User: My target is the BMC domain of PduK, a bacterial microcompartment shell protein from Salmonella typhimurium.

Target sequence: SLGLLEVCGLALAISCADIMAKSASITLLALEKTNGSGWMVIKITGDVASVQAAITTGAHFAEQWNGLVAHKVIARPGEGILLAET

Starting design, an 88-residue minibinder: SASSAEARAKEEKLRKEFYEFYGDQPGLVDRFEKVLAVAKKKLNDDELYEMFEDFGAEEMALALILINLSGGDAEDFVKLFLIVLASQ

What is the site like?

Expert: The target offers nonpolar side chains at L10, A11, L12 and I14, the aromatic pair F61 and W65, and a strand surface around L28, A30 and L31. Its charges include D18, K22 and K33. The binder meets it mainly through helices 4 and 5. Every structure and binding effect here is predicted by a model, with no assay behind it.

User: Binder E59, in helix 4, rests against target A11 and hydrogen-bonds to the backbone of L10 and A11. What's the binding outcome of E59M?

Expert: A large predicted reduction. The binder no longer has a reliable modelled placement. Methionine cannot reproduce the carboxylate's hydrogen bonds, which probably anchor this helix.

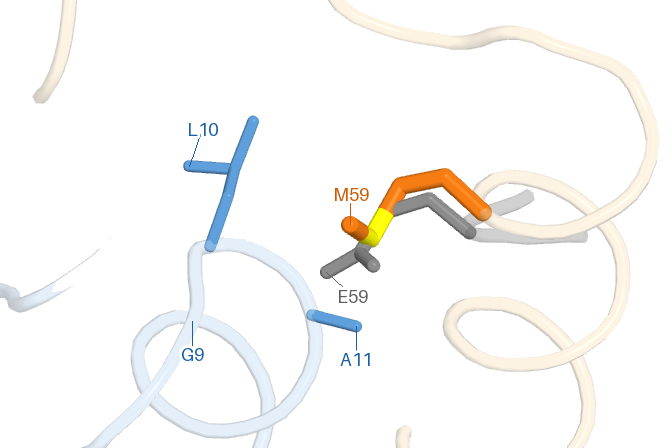
E59M near target G9, L10 and A11, with the old side chain gray, the new one orange and target residues blue. In every panel, a dashed line is a polar contact in that particular model; only those that persist from model to model count as bonds in the text.

User: Binder V84, in helix 5, nestles against target L10, L31 and M40. How would binding shift if the binder took on V84W?

Expert: It is predicted to weaken sharply, and no dependable arrangement of the complex emerges. Tryptophan is probably too large for a space that accommodates valine.

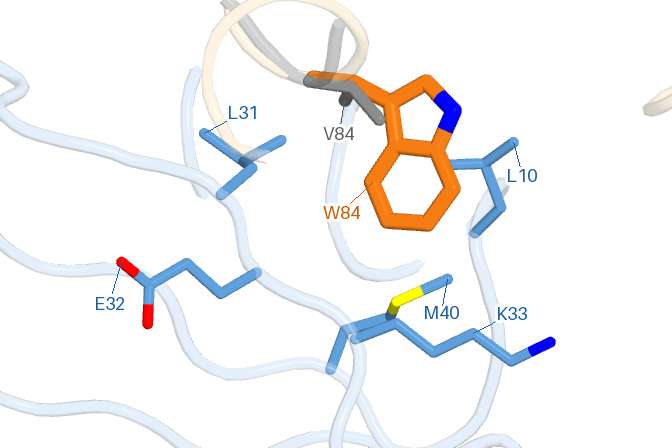
V84W with target L10, L31, E32, K33 and M40.

User: Binder D76, in helix 5, forms a salt bridge with target K22 but lies near the similarly charged D18. Is D76E better, worse or the same as the incumbent, our best design so far?

Expert: Worse, by prediction, so the starting design stays. Both charge interactions persist, and binder Q88 gains a hydrogen bond to the backbone of target L31. The contacts don't explain the decline, though the longer side chain may fit less comfortably.

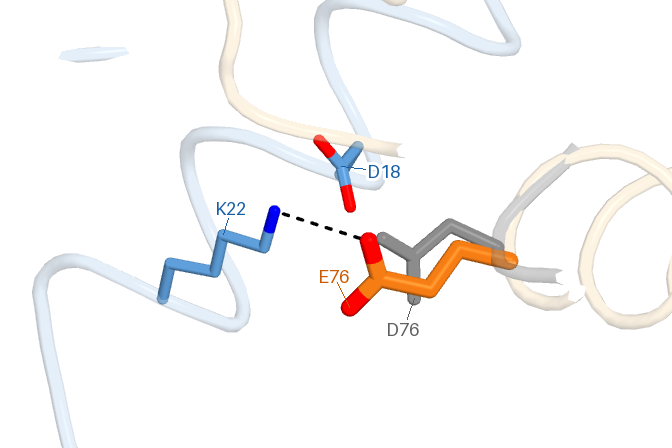
D76E beside target D18 and K22.

User: Binder G71, in a loop, hydrogen-bonds through its backbone to target K22. Can G71Q out-bind the incumbent?

Expert: No, the prediction is a tie, and ties are not carried forward. The bond survives, presumably because it needs no particular side chain, while binder S70 loses its packing against target S15 and D18.

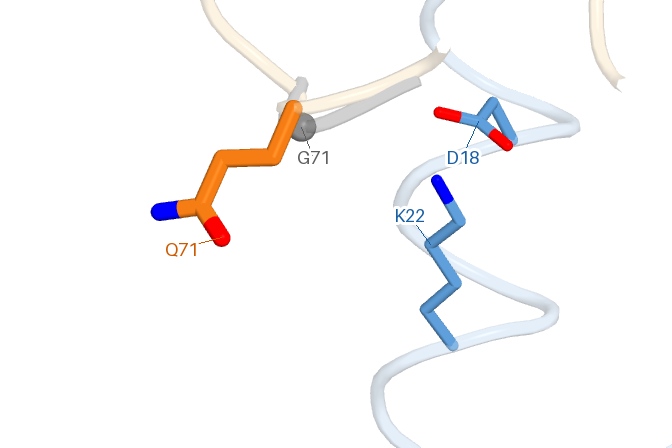
G71Q with target D18 and K22.

User: Back at binder D76, paired with target K22 and close to D18, what's the binding outcome of D76Y?

Expert: A large computed reduction, leaving the binder's position uncertain. Tyrosine removes the charge and adds a bulky ring. Since glutamate also does worse, limited room is a plausible cause.

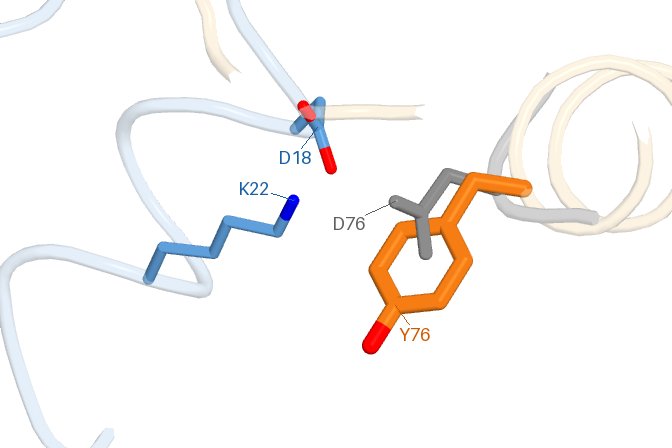
D76Y near target D18 and K22.

User: Binder D54, in helix 3, makes a salt bridge with target K33. How would binding shift with D54L?

Expert: It is not expected to shift. Leucine only grazes target L10 and K33. Binder I67 gains contact with target I14 and binder Q88 bonds to the target's L31 backbone, while binder V84 loses target M40. The salt bridge seems dispensable, or these changes offset its loss.

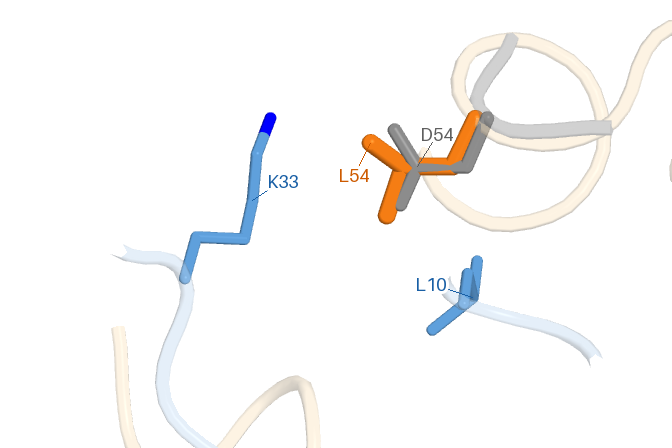
D54L with target L10 and K33.

User: Binder Q88, at the chain's end, leans on target K33. Is Q88S better, worse or the same as the incumbent?

Expert: The same, as modelled. Serine makes no lasting contact with the target, which suggests that glutamine's packing contributes little.

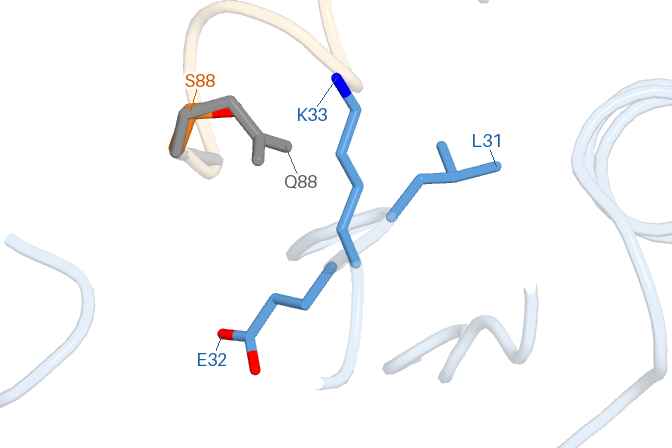
Q88S near target L31, E32 and K33.

User: Binder F55, in a loop, lies against target L10 and I14. Can F55M out-bind the incumbent?

Expert: No, it is predicted to fall short. Methionine keeps L10 but loses I14. Binder I67 and F77 pick up that residue, and binder Q88 bonds to the target's L31 backbone, but these apparently do not make up for the ring's fit.

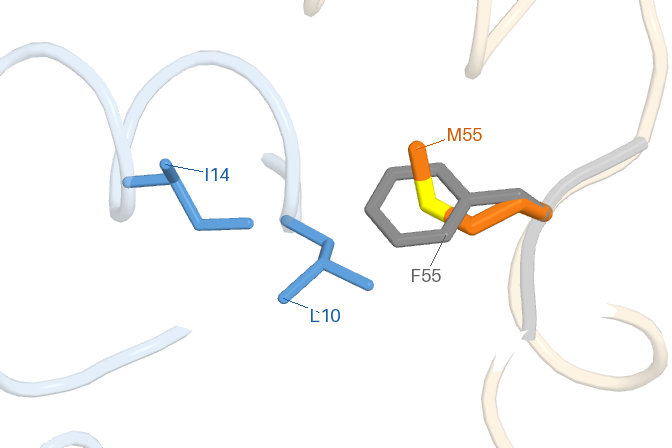
F55M beside target L10 and I14.

User: Binder F81, in helix 5, only brushes target L10 and I14. What's the binding outcome of F81Y?

Expert: A predicted improvement, and this variant becomes the incumbent. Tyrosine touches the same two residues just as lightly, so the contacts don't explain the gain. Its hydroxyl may suit a partly exposed position at the edge of the nonpolar patch.

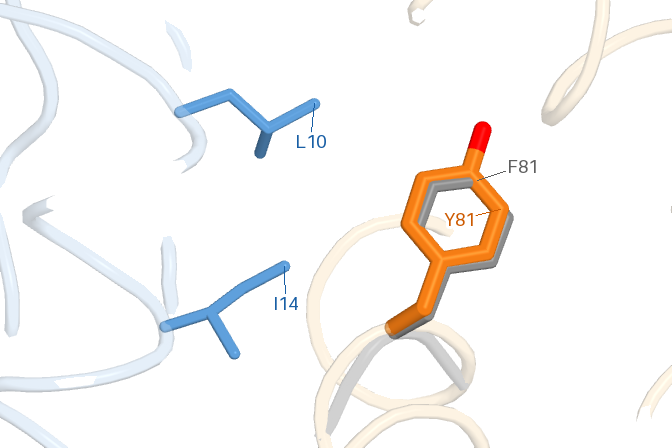
F81Y with target L10 and I14.

User: In this round, binder Q88 still rests on target K33. How would binding shift if the incumbent took on Q88I?

Expert: It is predicted to weaken greatly. Isoleucine holds no stable target contact, though binder I67 gains target I14. Serine loses K33 harmlessly, so that loss is an unlikely cause. A branched, nonpolar side chain may be poorly suited to this terminus.

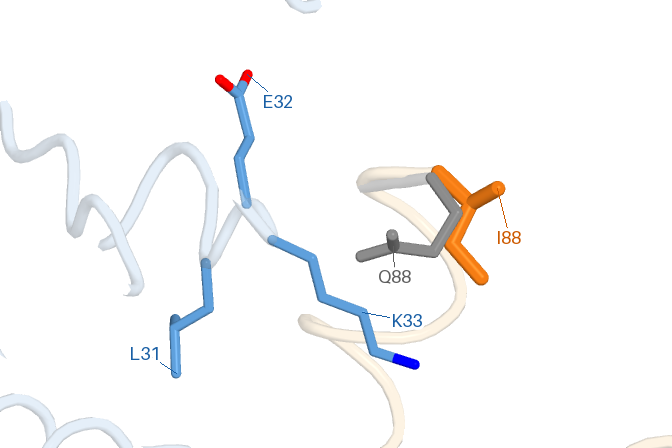
Q88I near target L31, E32 and K33.

User: Binder L80, in helix 5, sits against target I14 and D18. Is L80K better, worse or the same as the incumbent?

Expert: Worse, in the prediction. Lysine touches target I14, A17, D18 and L28 and forms a salt bridge with D18, while binder D76 and Y81 also gain packing. However, binder S70 loses packing against target D18 and I19, and binder G72 loses its backbone hydrogen bond to D18. The new charge pair probably disturbs a more valuable arrangement nearby.

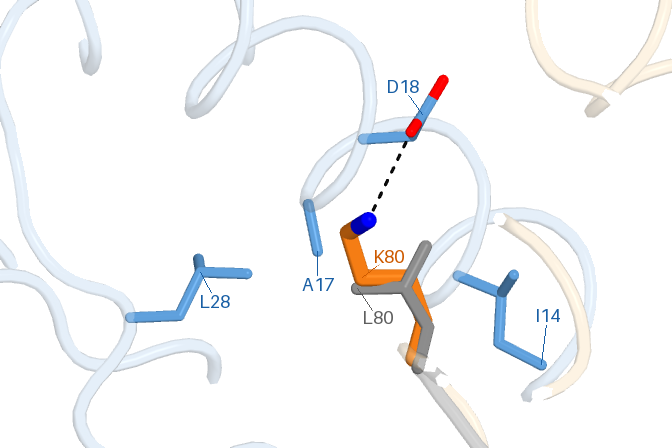
L80K among target I14, A17, D18 and L28.

User: Binder L66, in helix 4, contacts target A11, L12 and W65. Can L66M out-bind the incumbent?

Expert: No, its computed binding falls short. Methionine keeps those partners and binder I65 gains target W65, but binder S70 loses packing against target S15 and D18. Leucine's branched shape may seat the helix better than a flexible chain does.

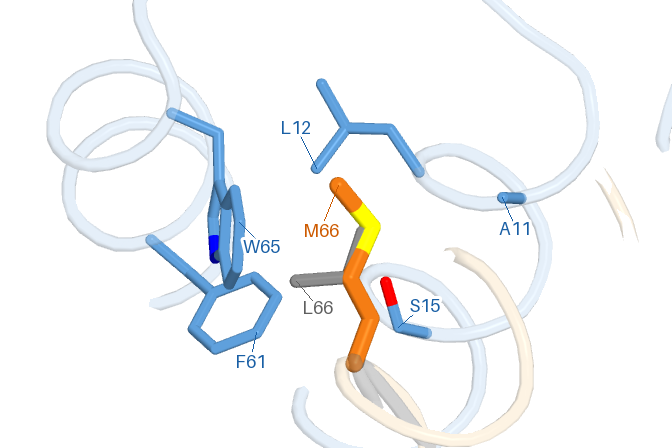
L66M with target A11, L12, S15, F61 and W65.

User: Binder A63, also in helix 4, presses against target A11. What's the binding outcome of A63G?

Expert: A modelled improvement, so the replacement joins F81Y in the incumbent. Glycine hardly reaches A11, while binder Y81 now settles against target I14. Glycine usually costs helix stability, but removing the methyl group may let the surrounding surfaces fit more closely.

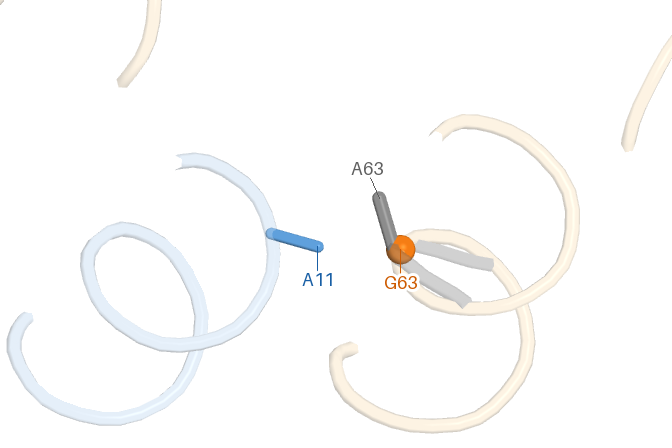
A63G opposite target A11.

User: Binder L69, in helix 4, lies on target F61 and W65. How would binding shift with L69K?

Expert: It is expected to strengthen, and L69K is carried forward too. Lysine keeps both aromatic partners. Its hydrocarbon stretch can cover the rings while its charged tip stays in water or interacts with a ring face, though the unchanged contacts establish neither explanation.

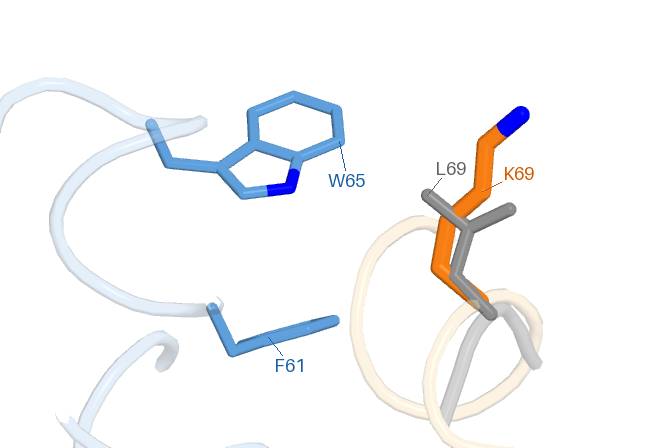
L69K beside target F61 and W65.

User: Binder E6, in helix 1, has no persistent contact with the target. Is E6D better, worse or the same as the incumbent?

Expert: The same, by prediction. Aspartate also stays clear of the target, and shortening a remote side chain while keeping its charge probably changes little.

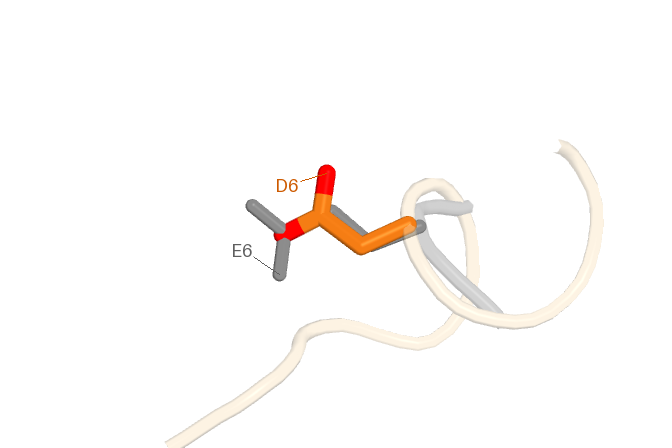
E6D, with no target residue close enough to draw.

User: Binder S4 is also in helix 1, away from the interface. Can S4A out-bind the incumbent?

Expert: No, it ties in the model. Alanine is likely too distant to matter directly. Binder Y81 gains contact with target L10, without evident benefit.

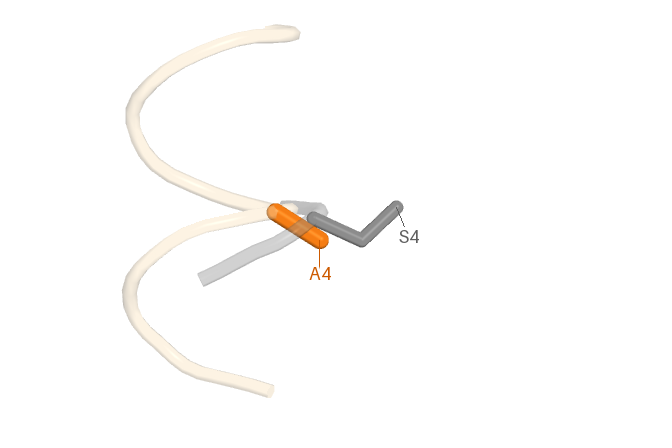
S4A, with no target residue near enough to show.

User: The incumbent still has D76, bridging to target K22 beside the negative D18. What's the binding outcome of D76N?

Expert: No meaningful predicted shift. Asparagine gives up the salt bridge but touches and hydrogen-bonds to target D18, while binder S70 loses target I19. The new bond and relief from repulsion may balance the losses. Asparagine is also close to aspartate in size, unlike glutamate and tyrosine, suggesting that size matters more than charge here.

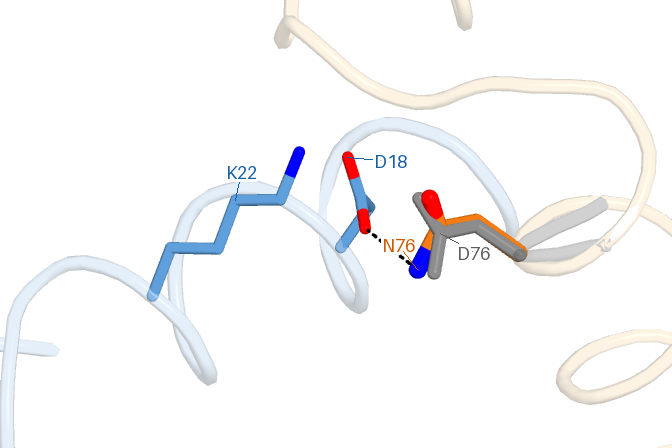
D76N with target D18 and K22.

User: Binder K16, in helix 1, does not engage the target. How would binding shift with K16R?

Expert: The prediction is that it would not shift. Arginine likewise makes no lasting contact, although binder Y81 picks up target L10. Exchanging positive side chains this far from the site probably leaves the interface much as it is.

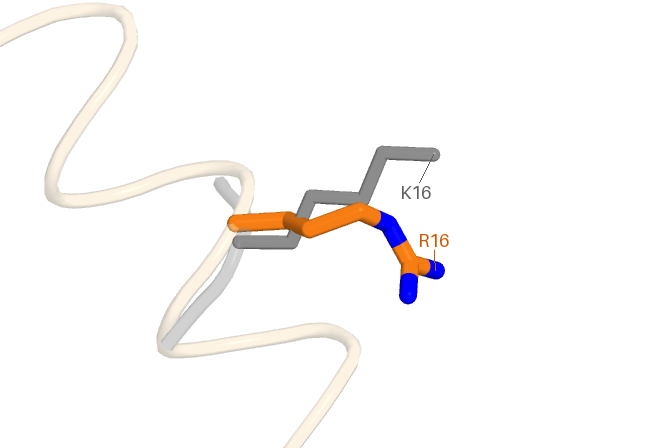
K16R, with no target residue within drawing range.

User: Binder F55 now rests only on target L10. Is F55L better, worse or the same as the incumbent?

Expert: The same, as computed, so phenylalanine stays. Leucine keeps target L10, which gains binder Y81 as a partner and loses binder D54. Leucine may substitute better than methionine, but the backgrounds differ: in this round the ring has no packing against target I14 to lose.

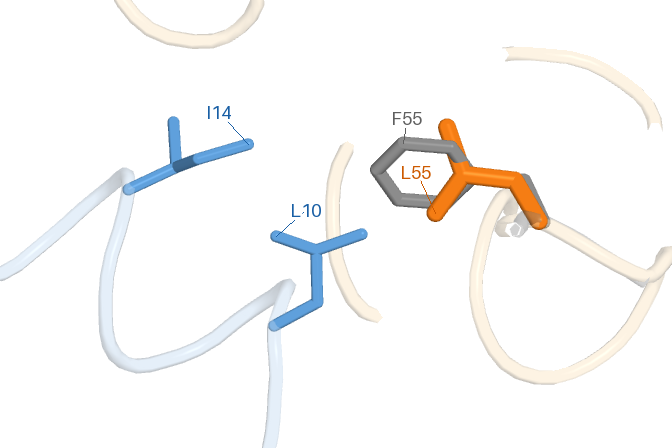
F55L near target L10 and I14.

User: Which design comes out best overall?

Expert: The one carrying F81Y, A63G and L69K. Its predicted binding is far better than the starting design's, and its interface is modelled with confidence.

Final sequence: SASSAEARAKEEKLRKEFYEFYGDQPGLVDRFEKVLAVAKKKLNDDELYEMFEDFGAEEMALGLILINKSGGDAEDFVKLYLIVLASQ

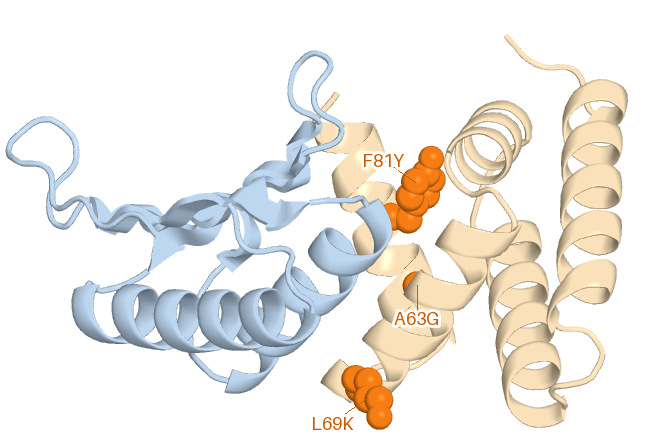
The whole final complex, with the target pale blue, the binder pale orange and side chains that differ from the start as orange spheres.

User: What does this target want from a binder?

Expert: The predictions favor two closely fitting helices held by a few hydrogen bonds. In binder helix 4, that means glutamate at 59 for the backbone of target L10 and A11, leucine at 66 against target A11, L12, F61 and W65, glycine at 63, and lysine at 69 across the aromatic pair. Binder S70 and the backbones of G71 and G72 supply hydrogen bonds to target D18 and K22.

In binder helix 5, they favor a short polar residue at 76, either aspartate or asparagine, leucine at 80 and tyrosine at 81 over target I14, and compact valine at 84. Binder I83 and S87 cover the target's strand surface, though no replacement tests them. Binder position 55 accepts phenylalanine or leucine against target L10, while the replacements in helix 1 make no meaningful difference.

The predictions disfavor large aromatics at binder positions 76 and 84, methionine at 55, 59 or 66, and isoleucine at 88. They also disfavor lysine at 80, where a new salt bridge to target D18 comes with the loss of existing contacts around it.